# Designing a minibinder against Paenibacillus DinB

The target was the damage-inducible protein DinB from *Paenibacillus*, possibly a single domain of it. Its binding site was a helical surface rich in histidine and arginine, bordered by loops.

Target sequence: MAKMKTITSMIEHQLWANAEIMRKLQLGETNDAAQLRLLRHMAIAEQVWLLRLQGKSTLDLKLWEEGDAGETLELMQANVQGYRAYMEQLTEEELERIVEYTNQQGQPFRTPVRDILLQVALHGQYHRGQFNRRIVELGGEPVVFDYIAYARL

Starting minibinder, 69 residues: MKLTFSERMNLAQKMAYNPKVSPEEVAEFLKEVFEDEGFSRSLREMAVDMLIEELPPKRAIEIRRAVFR

Computed backbone of the complex, before any changes:
Amino acid sequence: MAKMKTITSMIEHQLWANAEIMRKLQLGETNDAAQLRLLRHMAIAEQVWLLRLQGKSTLDLKLWEEGDAGETLELMQANVQGYRAYMEQLTEEELERIVEYTNQQGQPFRTPVRDILLQVALHGQYHRGQFNRRIVELGGEPVVFDYIAYARL
Amino acid sequence: MKLTFSERMNLAQKMAYNPKVSPEEVAEFLKEVFEDEGFSRSLREMAVDMLIEELPPKRAIEIRRAVFR
């Protein structure tokens, strides 16, 4: 179905875009404190949504944690594996499954899987723009994260 | 012994989620953190964006406005 293809392409784009960031971390090219905080936020948010998809608790996760480039890379690597595994089992029925979860205030929400996956993809792309803005502020060249660049591979 | 940036931001996040804490109170706490860190406007925007993401839209707007007023 077109819905499945679109959601899959959006998550595959995220995995591709995050691989570019992970390469920078591995090569020691990303050591700015603000960039690491941003990348950790993105990775923790990805982890929170994956746990919610899996029906697991998120109560012990904090959005603001200190971490170096190595720790940040480990979080991102775990997320890549987790989302690949989830997407491999994704079905049309799963896209419409209602996920129940609570936020940090204990407020309940009911969200279809398809909207969670859209949130994951769009949230990541939003912050990759901020990552590039910080690169430019530090005198570097921004990374190409455009979806269309991925689609032309 | 002062709290780390991350510890202060986690406190700010709890304040932001608590409806009994006014947007102005959240903003004042954040401004102190940002001043202590020497954050530029763009770094402040980045931090605020991350903090307010899951708030109800009206409260998110009020906090953002109070920080950048």

All structures and outcomes described here came from computational prediction, so they may differ from what an experiment would show.

In the starting design, the binder's first helix lay against the target loop around Trp64. Its third helix crossed the target's helical surface, reaching Leu38, His41 and the stretch from His123 to Glu137. Each trial made one or more replacements in the baseline, meaning the best design up to that point, and was compared with it.

## Trial 1: Leu43→Tyr

The replacement Leu43→Tyr, in the binder's third helix, was predicted to impair binding. Leucine had rested against target Arg134, whereas tyrosine lay against Ala34 and Arg37. Binder Ser6 also lost its hydrogen bonds to target Glu66, suggesting that the larger ring disturbed the fit some distance away. The starting design remained the baseline.

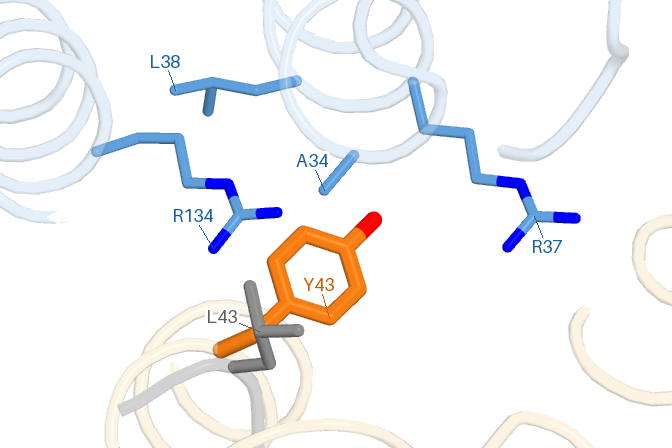
Leu43→Tyr, with the old side chain in gray, the new one in orange, and target Ala34, Arg37, Leu38 and Arg134 in blue. Here and below, any dashes link polar atoms that lie close in one sampled model; some don't hold up in repeat predictions, and the text doesn't count them.

## Trial 2: Met46→Tyr and Asp49→Phe

With Met46→Tyr and Asp49→Phe in the third helix, predicted affinity was far lower. Tyrosine kept methionine's contacts with target Leu38 and Gln130 and added a hydrogen bond to His127. Phenylalanine touched target Tyr126 but could not reproduce aspartate's hydrogen bonds to Tyr126 and Gln130. Binder Glu53 also lost its bonds to target His41 and His127, so the rings may together have disrupted a polar network.

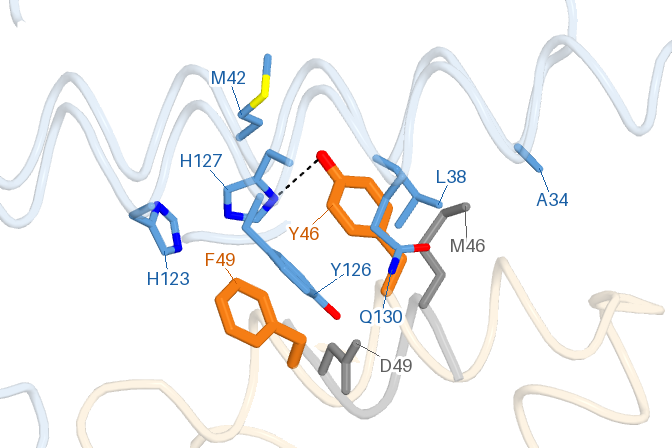
Met46→Tyr and Asp49→Phe beside target Leu38, Tyr126, His127 and Gln130.

## Trial 3: Tyr17→Thr and Ser42→Trp

The pair Tyr17→Thr and Ser42→Trp scored below the baseline. In the first helix, threonine preserved the contact with target Gln105. In the third, tryptophan spread over target Gln130, Arg133 and Glu137 but gave up serine's hydrogen bond to Glu137, while binder Leu43 left target Arg134. The added surface apparently did not repay these losses, although the threonine could also have contributed.

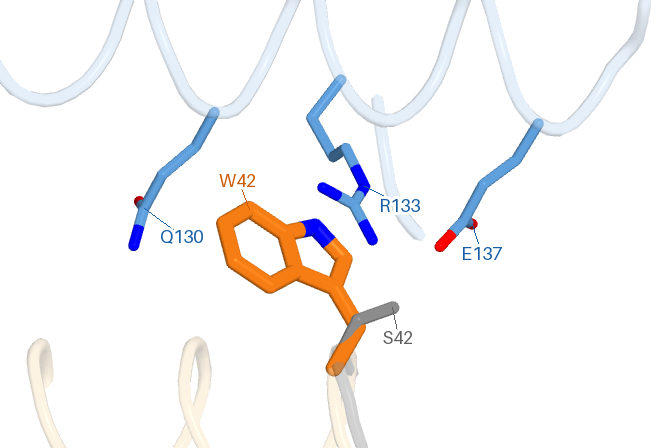
Ser42→Trp with target Gln130, Arg133 and Glu137.

## Trial 4: Phe5→His and Asn10→Arg

Making Phe5→His and Asn10→Arg in the first helix was predicted to diminish binding. Histidine retained phenylalanine's contact with target Arg37 but not with Trp64. Arginine formed a salt bridge to target Glu65, in place of asparagine's contact with Lys62 and hydrogen bond to the Trp64 backbone. Either replacement could have loosened the hold on this loop.

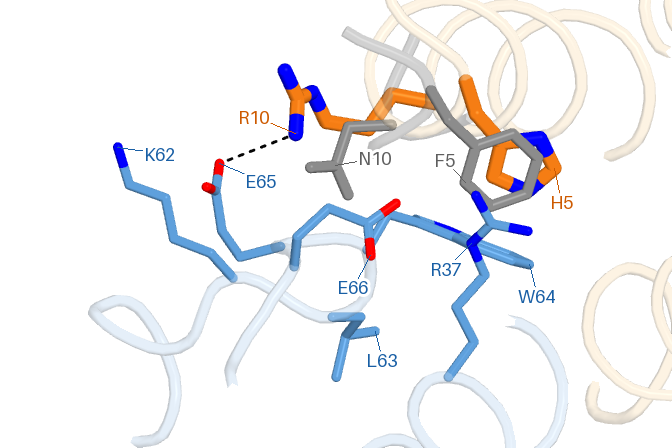
Phe5→His and Asn10→Arg near target Arg37, Lys62, Trp64 and Glu65.

## Trial 5: Met46→Asp

Met46→Asp was predicted to improve binding greatly. Methionine had lain against target Leu38 and Gln130. Aspartate gave up Leu38, but hydrogen-bonded to Gln130 and took over the salt bridge to target Arg133 from binder Glu45. Elsewhere, binder Glu37 paired with target Arg37, and binder Leu43 reached target Ala34.

A short carboxylate probably suited the neighboring amide and positive charge better than a nonpolar chain did. This design became the baseline.

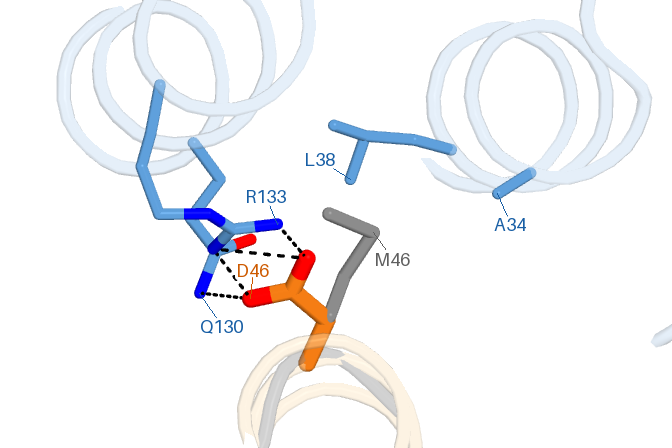
Met46→Asp among target Ala34, Leu38, Gln130 and Arg133.

## Trial 6: Phe5→Ile and Met9→Lys

Together, Phe5→Ile and Met9→Lys scored far below the new baseline. Isoleucine made no lasting contact where phenylalanine had touched target Arg37 and Trp64. Lysine, one turn along the first helix, stayed against target Trp64, bonded to its backbone and paired with Glu66, but also brought a positive charge close to Arg37. Lost aromatic packing and charge repulsion were both plausible causes.

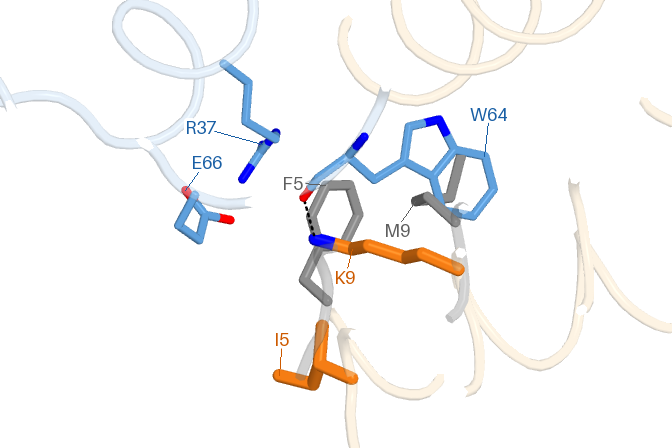
Phe5→Ile and Met9→Lys with target Arg37, Trp64 and Glu66.

## Trial 7: Asp49→Pro

Predicted affinity was much lower after Asp49→Pro. The hydrogen bonds to target Tyr126 and Gln130 disappeared, and proline only grazed Tyr126. Because proline lacks the backbone amide hydrogen used in helical bonding, it may also have strained the binder's third helix.

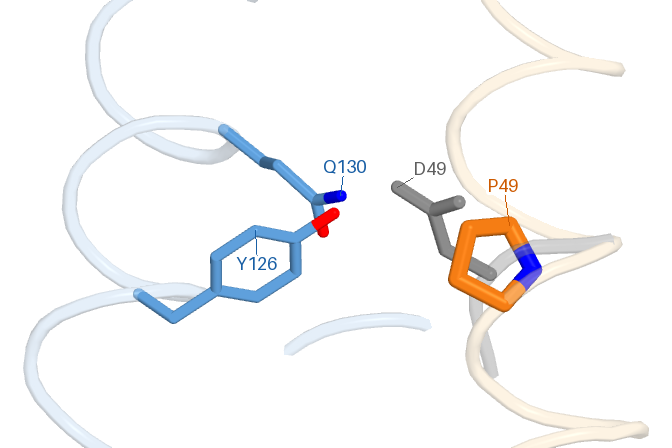
Asp49→Pro opposite target Tyr126 and Gln130.

## Trial 8: Asp46→Ser and Glu53→Asp

The third-helix replacements Asp46→Ser and Glu53→Asp were predicted to impair binding severely. Serine still touched target Gln130, but without the hydrogen bond to it or the salt bridge to Arg133. Binder Glu53 had bonded to target His41, His123 and His127, whereas aspartate, shorter by one methylene group, reached only His123. The design thus lost charge at one position and reach at the other, and their costs could not be separated.

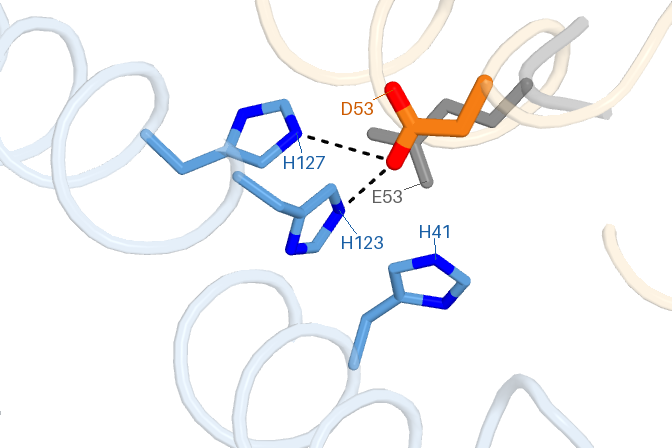
Glu53→Asp with target His41, His123 and His127.

## Trial 9: Glu37→Asp and Leu43→Tyr

Combining Glu37→Asp with Leu43→Tyr gave a far lower predicted affinity. The shortened acid in the binder's second helix lost its salt bridge to target Arg37. Tyrosine again exchanged target Arg134 for Arg37, and binder Glu53 lost its bond to target His41. Tyrosine alone had cost less in trial 1, which hinted that the salt bridge mattered, although the baseline had since changed.

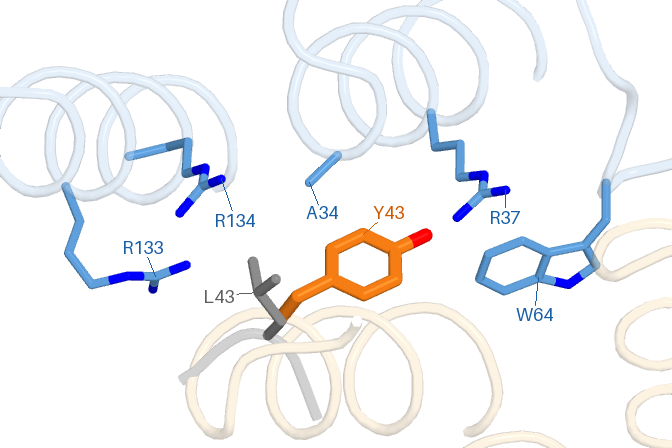
Leu43→Tyr amid target Ala34, Arg37, Arg133 and Arg134.

## Trial 10: Asn10→Val

Asn10→Val left predicted affinity essentially unchanged. Valine stayed against target Trp64 but lacked asparagine's hydrogen bonds to the backbone of Leu63 and Trp64. Other contacts shifted, and a new bond from binder Ser6 to the target's Trp64 backbone may have offered some compensation. The baseline kept its asparagine.

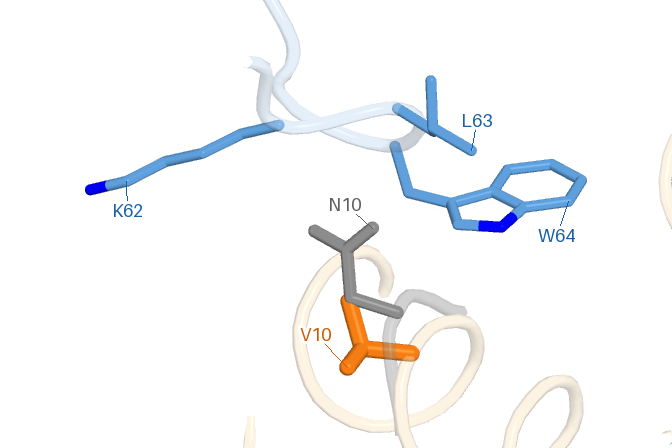
Asn10→Val alongside target Lys62, Leu63 and Trp64.

## Trial 11: Phe5→Leu

The single replacement Phe5→Leu scored below the baseline. Leucine touched target Arg37 but missed Trp64, and the salt bridge between binder Glu37 and target Arg37 was also lost. Histidine, isoleucine and leucine had now all failed to keep the tryptophan contact, suggesting that it depended on the size and shape of the phenyl ring.

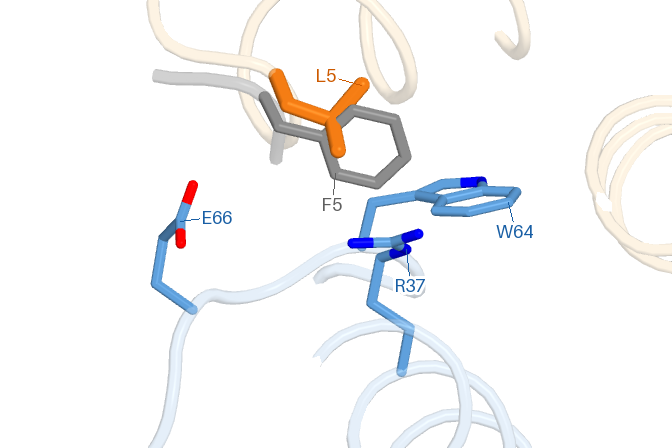
Phe5→Leu near target Arg37, Trp64 and Glu66.

## Trial 12: Glu53→Gln and Glu54→Asn

Exchanging acids for amides through Glu53→Gln and Glu54→Asn was predicted to diminish binding sharply. Glutamine kept hydrogen bonds to target His123 and His127 but not His41. Asparagine, in the loop after the third helix, lost the salt bridge to target Arg52 and found no stable partner. Negative charge therefore seemed valuable at one or both positions.

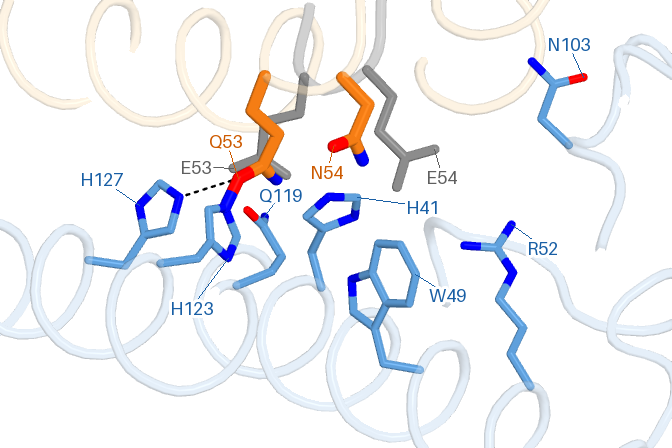
Glu53→Gln and Glu54→Asn with target His41, Arg52, His123 and His127.

## Trial 13: Met50→Phe

Met50→Phe, in the third helix, scored far below the baseline. Phenylalanine kept methionine's contacts with target Leu38, His41 and Trp64 and added Met42 and His127, so the contacts alone did not explain the result. One possibility was that a rigid ring crowded a space into which flexible methionine could bend.

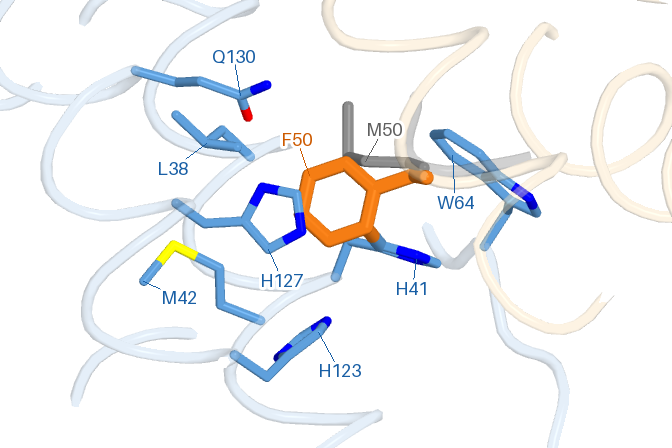
Met50→Phe among target Leu38, His41, Met42, Trp64 and His127.

## Trial 14: Tyr17→Ser and Phe39→Tyr

Tyr17→Ser and Phe39→Tyr were jointly predicted to boost binding. Serine gave up tyrosine's contact with target Gln104 but touched and hydrogen-bonded to Gln105. In the loop before the third helix, binder Phe39 had only brushed target Arg37, whereas tyrosine hydrogen-bonded to it and settled against Ala34. The added hydroxyl offered a plausible explanation, but neither replacement was tested alone. Both were carried into the baseline.

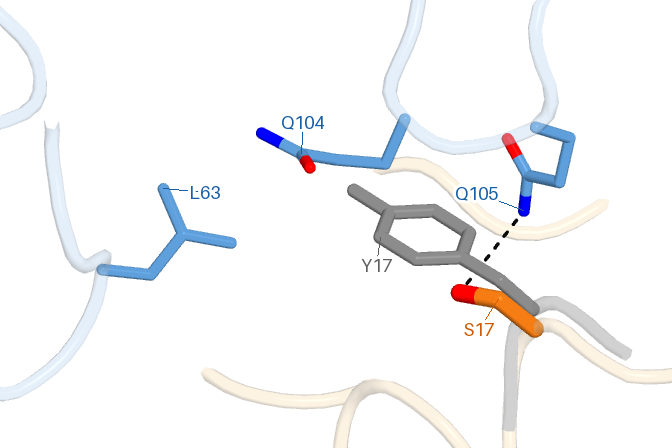
Tyr17→Ser beside target Leu63, Gln104 and Gln105.

## Trial 15: Asp49→Val

With Asp49→Val, predicted affinity was lower than that of the updated baseline. Valine maintained contact with target Tyr126 but could not hydrogen-bond to it or to Gln130. Phenylalanine and proline had forfeited the same bonds, supporting the inference that this position needed a hydrogen-bond acceptor.

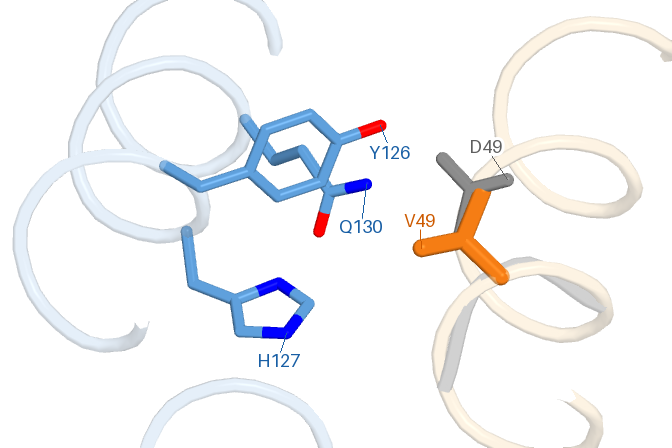
Asp49→Val with target Tyr126, His127 and Gln130.

## Trial 16: Glu53→Thr

Glu53→Thr was predicted to impair binding. Glutamate's hydrogen bonds to target His41, His123 and His127 gave way to glancing contacts with Gln119, His123 and His127. Taken with the earlier aspartate and glutamine variants, this suggested that engaging the whole histidine cluster required both length and a carboxylate.

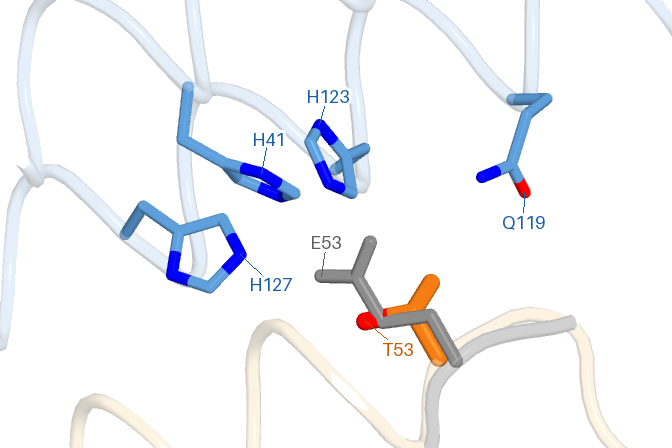
Glu53→Thr facing target His41, Gln119, His123 and His127.

## Trial 17: Leu51→Phe

Predicted affinity was higher with Leu51→Phe, and the replacement was kept. Both side chains only skimmed target Trp64 from the third helix, so direct contact did not account for the gain. Nearby, binder Glu54 regained its salt bridge to target Arg52 and bonded to the backbone of Gln104, while binder Gln13 lost its hydrogen bond to target Trp64. The ring may have acted indirectly by repositioning the adjacent binder loop.

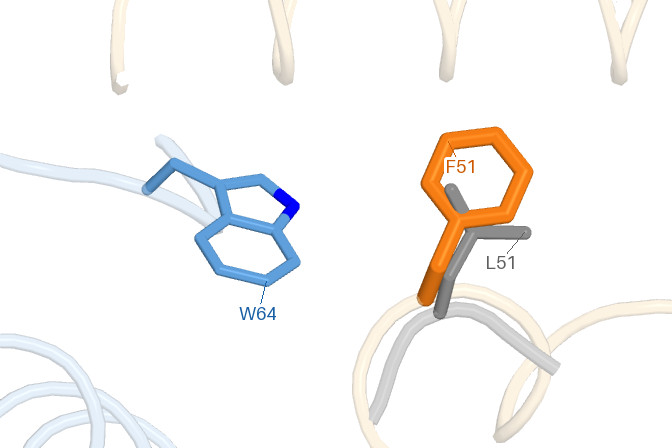
Leu51→Phe near target Trp64.

## The design with Tyr17→Ser, Phe39→Tyr, Met46→Asp and Leu51→Phe

The best design combined the replacements from trials 5, 14 and 17. It scored far above the starting minibinder, and its interface was predicted with confidence.

Final sequence: MKLTFSERMNLAQKMASNPKVSPEEVAEFLKEVFEDEGYSRSLREDAVDMFIEELPPKRAIEIRRAVFR

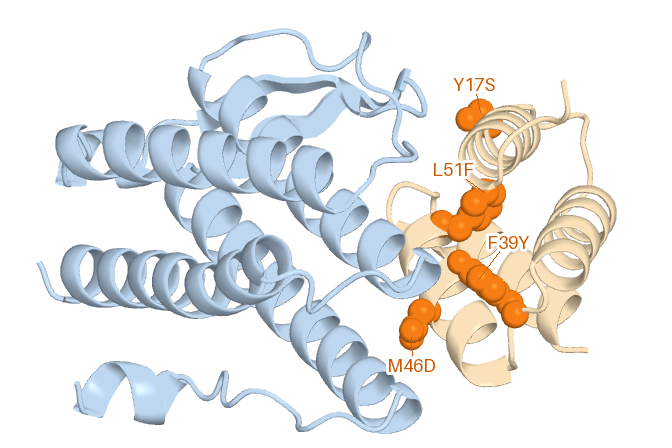
The final complex, with the target in pale blue, the binder in pale orange and the side chains that differ from the start as orange spheres.

## What this target wants from a binder

The predictions favored an acidic face along the binder's third helix and the following loop: Asp46 for target Gln130 and Arg133, Asp49 for target Tyr126 and Gln130, the longer Glu53 for the histidine cluster, and Glu54 for target Arg52. Within this face, they favored flexible Met50 against target Leu38, His41 and Trp64, and Leu43 against target Ala34 and Arg134.

On the first helix, phenylalanine was preferred at position 5, where it spanned target Arg37 and Trp64. Binder Ser6, Met9 and Asn10 also lined that tryptophan, although position 10 tolerated valine. Binder Glu37 and Tyr39 supplied polar partners for target Arg37, with the tyrosine favored jointly with binder Ser17. Phenylalanine was preferred at position 51 despite little direct contact.

The predictions argued against shortening or neutralizing the interface acids, placing proline or another nonpolar residue at position 49, and introducing aromatic rings at positions 43 and 50. Paired trials cast less certain doubt on bulky rings at positions 42 and 46 and on lysine at position 9. Across the target's helical surface, well-matched charge and reach generally fared better than added bulk.